Side-chain changes in a nanobody against Clostridium YtkD

A lone tryptophan sits on a strand at the site considered here on YtkD, a nucleoside triphosphatase from Clostridium. The site combines strands bearing both hydrophobic and charged side chains, a helix rich in isoleucine, nearby loops and the tail of the chain.

The target sequence was: MKIKFYEKNIIENEKLLYAIVVSRYKNKWIFVKHKERNTWEIPAGHREIDEDINLTAKRELFEETGAKEFEILYMYDYSLEIDGKESYAALFFAEIYSLENLPDFEIGEVKEFKDIPKNLTYPSIQPKLFEKIKEELIGSINQIMSERL

The starting nanobody, 126 residues long, was: QVQLVESGGGLVQPGGSLRLSCAASGFTFTPSPVPFVGWFRQAPGQGLEAVAAILTDDDKTYYADSVKGRFTISRDNSKNTLYLQMNSLRAEDTAVYYCAAARSGLAILGRKADYWGQGTLVTVSS

Computed backbone of the complex, before any changes:
Amino acid sequence: MKIKFYEKNIIENEKLLYAIVVSRYKNKWIFVKHKERNTWEIPAGHREIDEDINLTAKRELFEETGAKEFEILYMYDYSLEIDGKESYAALFFAEIYSLENLPDFEIGEVKEFKDIPKNLTYPSIQPKLFEKIKEELIGSINQIMSERL
Amino acid sequence: QVQLVESGGGLVQPGGSLRLSCAASGFTFTPSPVPFVGWFRQAPGQGLEAVAAILTDDDKTYYADSVKGRFTISRDNSKNTLYLQMNSLRAEDTAVYYCAAARSGLAILGRKADYWGQGTLVTVSS
Repeated sequence: MKIKFYEKNIIENEKLLYAIVVSRYKNKWIFVKHKERNTWEIPAGHREIDEDINLTAKRELFEETGAKEFEILYMYDYSLEIDGKESYAALFFAEIYSLENLPDFEIGEVKEFKDIPKNLTYPSIQPKLFEKIKEELIGSINQIMSERL
Repeated sequence: QVQLVESGGGLVQPGGSLRLSCAASGFTFTPSPVPFVGWFRQAPGQGLEAVAAILTDDDKTYYADSVKGRFTISRDNSKNTLYLQMNSLRAEDTAVYYCAAARSGLAILGRKADYWGQGTLVTVSS
């Protein structure tokens, strides 16, 4: 299994299977649990036919977390190669300012964590996506502290 | 409405000390959706330089190399106030000092602060 990151908008929208939204709320990280599972995952969902991936990200963030007021930033495209087969997705970062009641879709629980939880649905992939976003935040803080703005 | 107001600047001799304060209203330093609070400075003819910061989710502190060991950032949550203790001051520390905060992780990713005080002048001179 290999994961590669690309600058945003490098992969054609029609090839992007889903949007992954690494999200913060009240200075903690948001993870979700599907009604049929006992594992945590990053909010995410499939792009619908003819849907722009940015709209996918916003729609899925609401559907999976109940996020009402938020800001969202398209961060990367990425590829995942398993057994010679390659698929593409888009990685987003969101800051959530308010949540409403969880909509009645596939998610049964939304929870705030200080760090990525251990019991993940996708333990080989999601830590890498999560760490990519954390590295960007830490790198940006280090640049703020070391450069003139 | 968010407001940041600095105080404590003034004239001091090299080797001296000052303590800057930043009173916040309309938002709290903790618990807060604001991930970053800190001090910036601008010397005459120079760009803005970050001096010290606190990350609000884990209280980690960061310092510019030029002030490390001499300056200490802290906060008093009961007074909603951020402090900068400046010791062993040098002429090169002369600047207008600003209190600043980033509203979100997006502001940090954009390498900017969203809220700024009016600034307080520190002059280090014989």

All structures and outcomes described here were predicted by computation, and none was measured in an experiment. Residues are numbered sequentially along each chain, without an antibody numbering scheme.

In the starting model, the binder's CDR3 lay across the target's strands and helix. CDR2 reached target R24, N27 and the helix, while framework residues met the end of the helix and the tail. Each variant was made from the current lead, meaning the best design so far, and compared with it.

Under P33Y and T56S together, the interface was predicted to become neither stronger nor weaker. Binder P33 in CDR1 had only grazed target N27, while T56 in CDR2 had formed a hydrogen bond with it. Neither new side chain could be placed reliably, so it was unclear whether serine kept that bond. The starting design remained the lead.

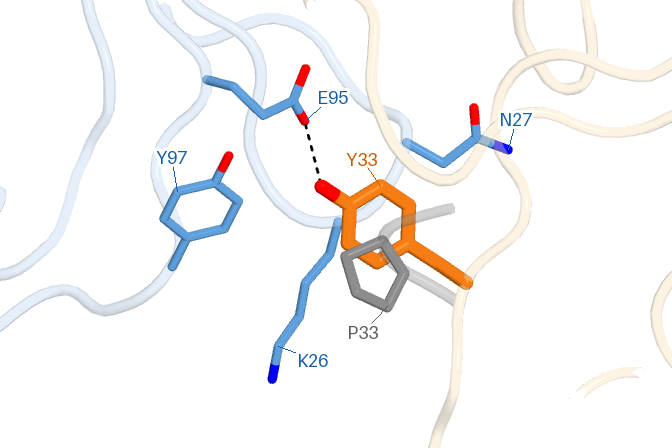
P33Y is shown with the old side chain in gray, the new one in orange, and target K26, N27, E95 and Y97 in blue. Each close-up shows one of several predicted models, with close polar atoms joined by dashes; some don't hold up in repeat predictions, and the text doesn't count them.

Predicted binding with P35R in CDR1 held steady. The proline had lightly brushed target N27. Arginine reached target E95 and formed a salt bridge, but it also lay against the positively charged target R24. Attraction and repulsion may have cancelled, and the mutation was not kept.

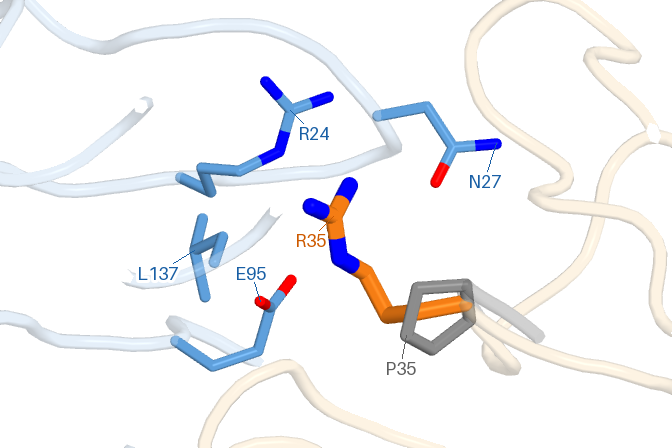
P35R is shown with target R24, N27, E95 and L137.

Our calculations indicated that L55P in CDR2 disfavored complex formation. The leucine had rested on I141 of the target helix, whereas the proline's position was uncertain. Proline has less reach and restricts the backbone, either of which could have disturbed this hydrophobic contact.

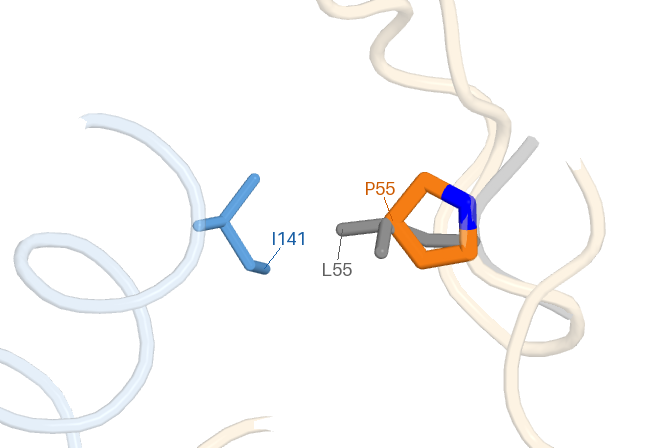
L55P is shown with target I141.

Under I108L in CDR3, the modelled interface stayed about as strong. Isoleucine had contacted target L137 and I141, and the leucine had no well-defined placement. The two are alike in size and hydrophobicity, which may explain the tolerance. The lead kept I108.

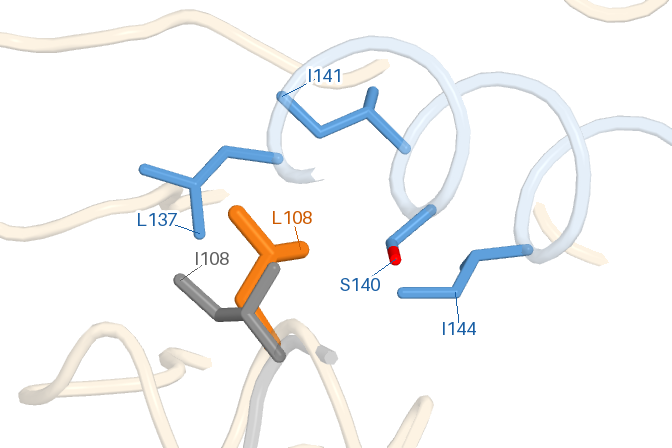
I108L is shown with target L137, S140, I141 and I144.

Predicted binding with G105L in CDR3 improved greatly. Glycine had offered only a backbone hydrogen bond to target E95. Leucine gave that up and nestled against target R24, W29, F93 and L137, where the strands meet the helix. Burying a nonpolar side chain among two aromatic rings, a leucine and the stem of an arginine probably outweighed the lost bond. This variant became the current lead.

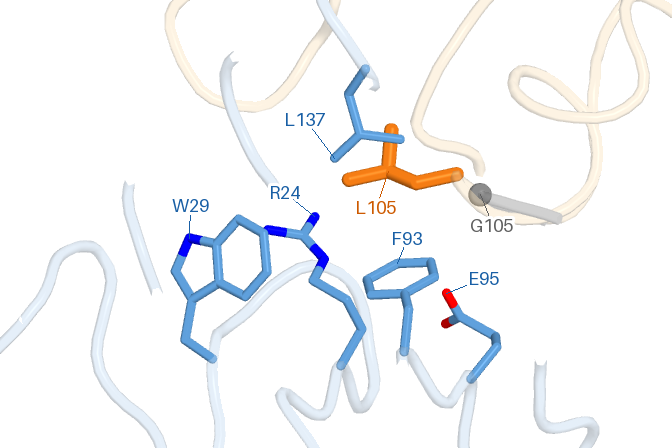
G105L is shown with target R24, W29, F93, E95 and L137.

The calculations indicated that Y62L in CDR2 with L109T in CDR3 disfavored the complex. Leucine at 62 still met target I141 and M145. Binder L109, however, had covered target L73, M75, F93, E136 and L137, and threonine merely skimmed S140 and I144. Binder F36 also lost contact with target I141, and binder F40 with target I144 and L149. A small polar residue seemed ill suited to the largely greasy patch under 109, although either mutation could have contributed.

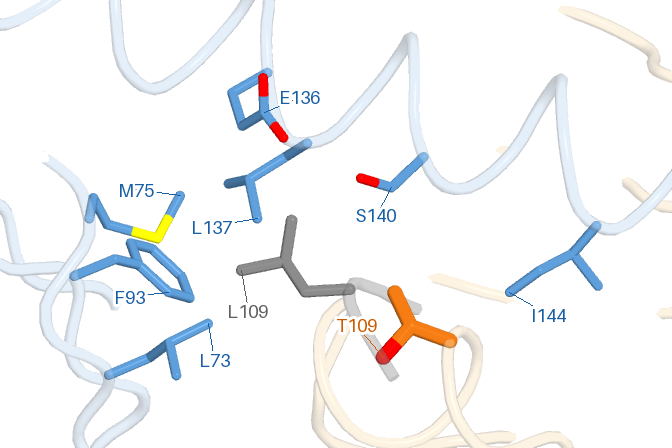
L109T is shown with target L73, M75, F93, E136, L137, S140 and I144.

Under L55V and S104H, the predicted interface became much weaker. Binder L55 had lain against target I141, and S104 in CDR3 against target E95. Neither replacement was modelled with certainty, so the contacts could not show which change did the harm.

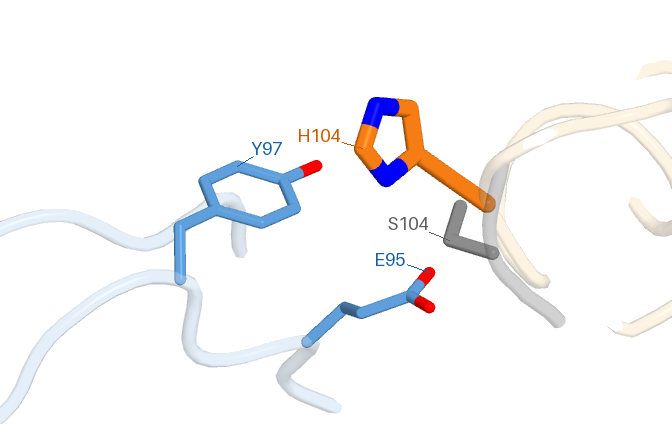
S104H is shown with target E95 and Y97.

Computed binding with F29L in CDR1 worsened. Neither side chain touched the target consistently, so the contacts did not explain the result. The phenylalanine may have supported the shape of the binder's own loop.

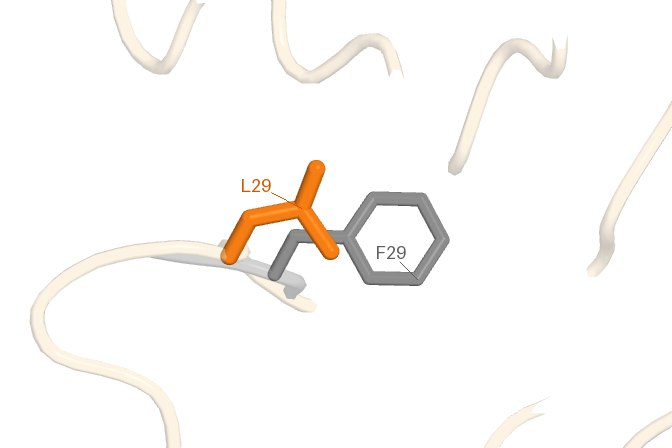
F29L is shown with no target residue close enough to be drawn.

Our calculations indicated that V34S, also in CDR1, made complex formation less favorable. Valine had made only glancing contact with target N27, and serine made no lasting contact. So small a difference explained little, though a polar residue might have loosened the packing within the binder.

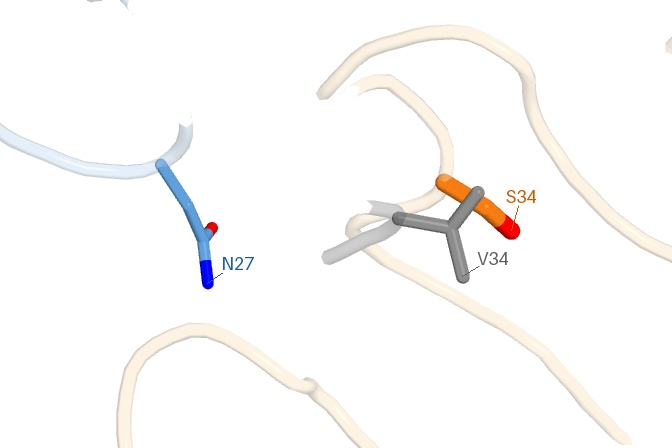
V34S is shown with target N27.

Under R111G in CDR3, the interface was predicted to become far weaker. Arginine had lain along target Q143 and I144, hydrogen bonded to Q143 and formed a salt bridge with E147. Glycine kept just a faint touch on I144. This end of the helix apparently suited a long side chain with a nonpolar stem and a positive tip.

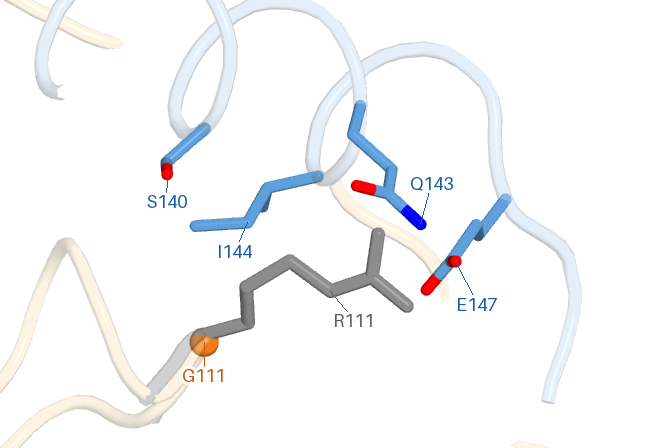
R111G is shown with target S140, Q143, I144 and E147.

Modelled binding with L105I worsened. Isoleucine kept the contacts with target R24, F93 and L137 and regained the backbone hydrogen bond to E95, but it no longer reached target W29. Because isoleucine branches closer to the backbone, it probably filled this space less well. The lead kept L105.

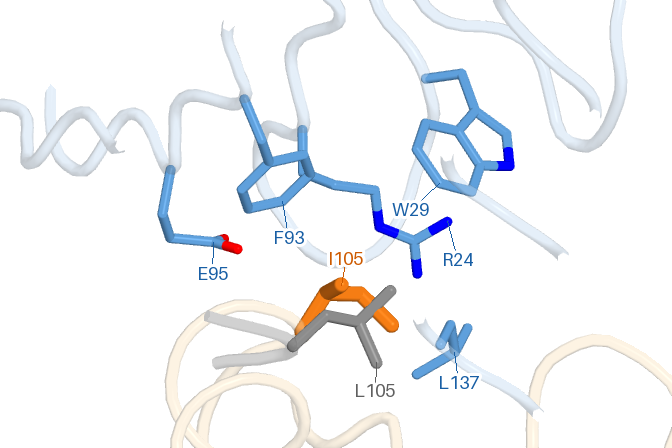
L105I is shown with target R24, W29, F93, E95 and L137.

The calculations indicated that G110R in CDR3 favored complex formation. Glycine had made no stable contact, whereas arginine formed a salt bridge with target E71. That acidic strand residue borders the hydrophobic patch, so the gain plausibly came from adding a charge pair beside the existing packing. This variant, carrying L105 and R110, became the current lead.

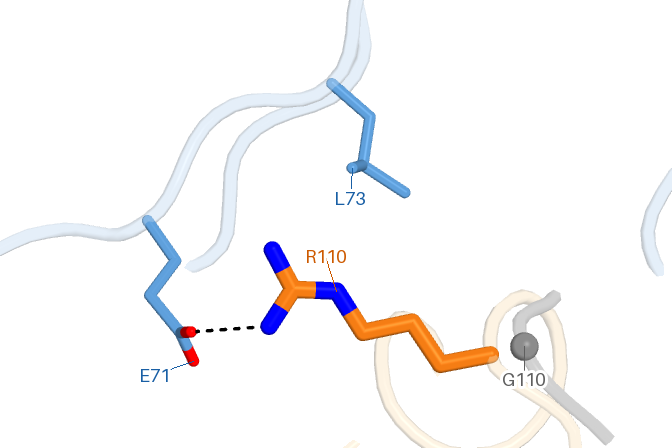
G110R is shown with target E71 and L73.

Under L105G and L106I, the computed interface became weaker. Glycine recovered its backbone bond to target E95 but gave up R24, W29, F93 and L137. Isoleucine at 106 kept target E71, L73 and F93 and exchanged E95 for I72. Elsewhere, binder D57 and I108 gained contacts with target N27 and L137 respectively, while binder R111 lost its salt bridge. Given the earlier result for G105L alone, removing that leucine was the likely cost, and the effect of L106I remained unknown.

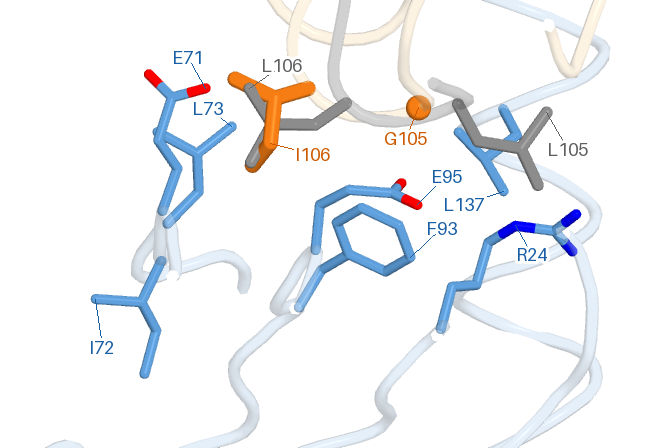
L106I and L105G are shown with target R24, E71, I72, L73, F93, E95 and L137.

Predicted binding with Y62M and R111Y worsened sharply. Methionine at 62 kept target I141 but lost M145. Tyrosine at 111 still leaned on target I144, without the hydrogen bond to Q143 or the salt bridge to E147, and binder R103 came away from target Y97. The result agreed with a need for arginine at 111, but the two mutations' shares could not be separated.

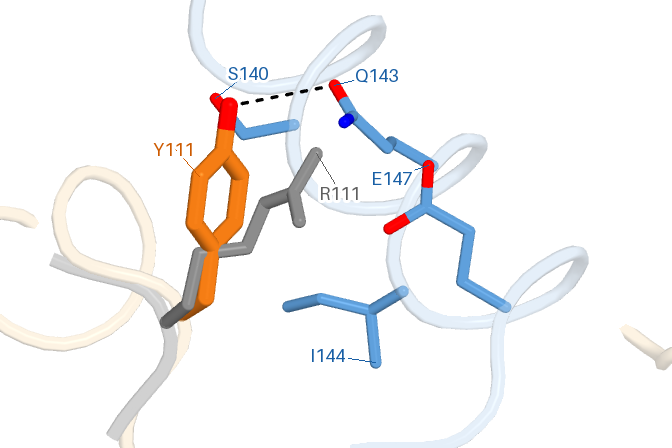
R111Y is shown with target S140, Q143, I144 and E147.

Our calculations indicated that I108V was neutral toward complex formation. Valine touched target I141, as isoleucine did in the current lead. Together with I108L, this suggested that the position accepted several aliphatic shapes. The lead was unchanged.

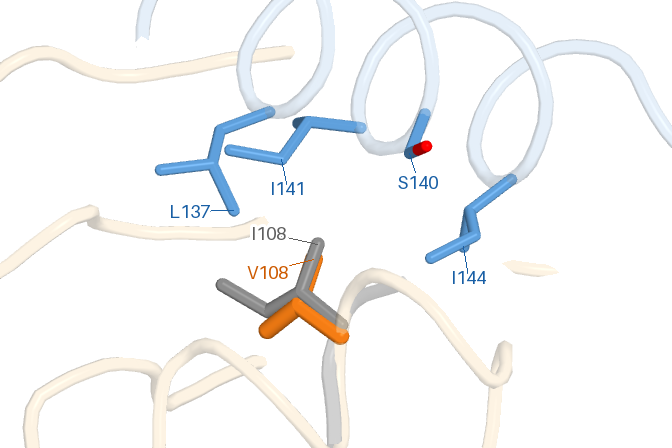
I108V is shown with target L137, S140, I141 and I144.

Under T30D in CDR1, the predicted interface became neither stronger nor weaker. Neither residue engaged the target steadily, so the added charge presumably had no partner there. The mutation was not carried forward.

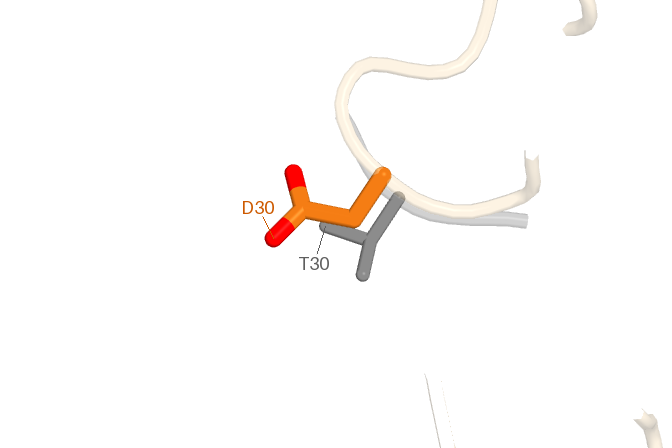
T30D is shown with no target residue near enough to appear.

Computed binding with Y62V worsened greatly. Valine still touched target I141 and M145, but binder F36 lost its contact with I141. A small side chain can meet the same neighbors while covering less of them, and the tyrosine ring may also have helped to position F36.

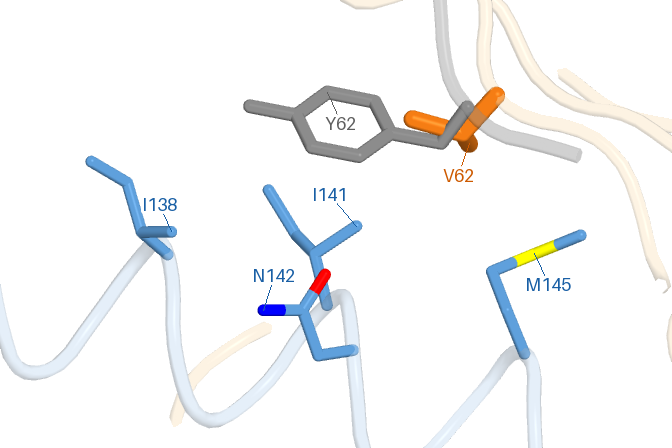
Y62V is shown with target I138, I141, N142 and M145.

The calculations indicated that S32D in CDR1 with A113F in CDR3 favored complex formation. Serine had grazed target N27, and aspartate made similarly faint contact with K26 and N27. Alanine had lacked a consistent partner, whereas phenylalanine settled on target I144. Binder Q46 also gained contact with target R148, and binder I108 a backbone hydrogen bond to target S140. Extra cover for the helix and a negative charge near target K26 were both plausible benefits, but neither mutation was tested alone. Both were carried forward.

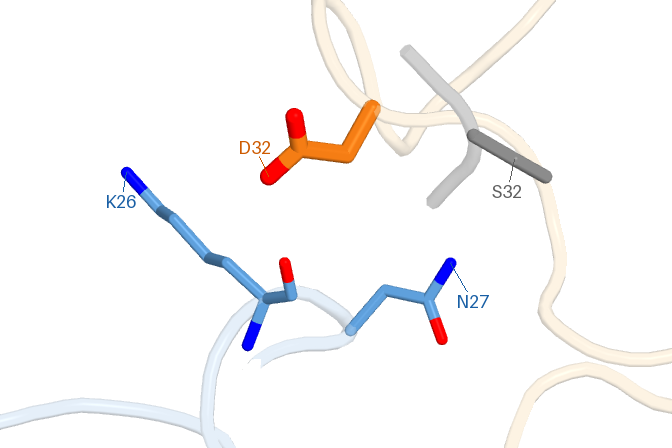
S32D is shown with target K26 and N27, with the old binder laid onto the new pose.

The best design overall combined S32D, G105L, G110R and A113F. It was predicted to bind far better than the start, and its interface was modelled with confidence.

Its sequence was: QVQLVESGGGLVQPGGSLRLSCAASGFTFTPDPVPFVGWFRQAPGQGLEAVAAILTDDDKTYYADSVKGRFTISRDNSKNTLYLQMNSLRAEDTAVYYCAAARSLLAILRRKFDYWGQGTLVTVSS

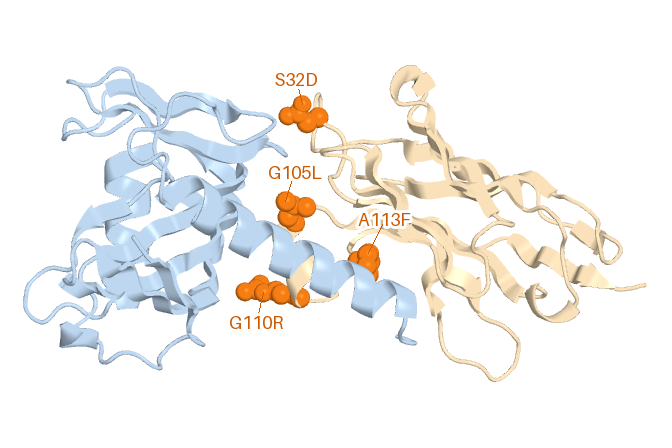
The whole final complex is shown with the target in pale blue, the binder in pale orange and the side chains that differ from the start as orange spheres.

Against this target, the predictions favored a hydrophobic CDR3 core bordered by positive charges. Leucine was the best residue tried at binder position 105, where it reached target W29 as well as R24, F93 and L137, while binder L106 and L109 covered the patch around target L73 and F93. Arginines at 110 and 111 paired with target E71 and E147. Along the target helix, the favored design kept leucine at 55 and tyrosine at 62, and position 108 accepted isoleucine, leucine or valine. Binder D32 and F113 were favored as a pair.

The predictions argued against glycine or isoleucine at 105, loss of the arginine at 111, valine at 62 and proline at 55, with threonine at 109 and histidine at 104 suspect only from paired changes. A positive charge at 35, beside target R24, brought no benefit. The models also favored keeping binder F29 and V34, even though those residues made little or no contact with the target.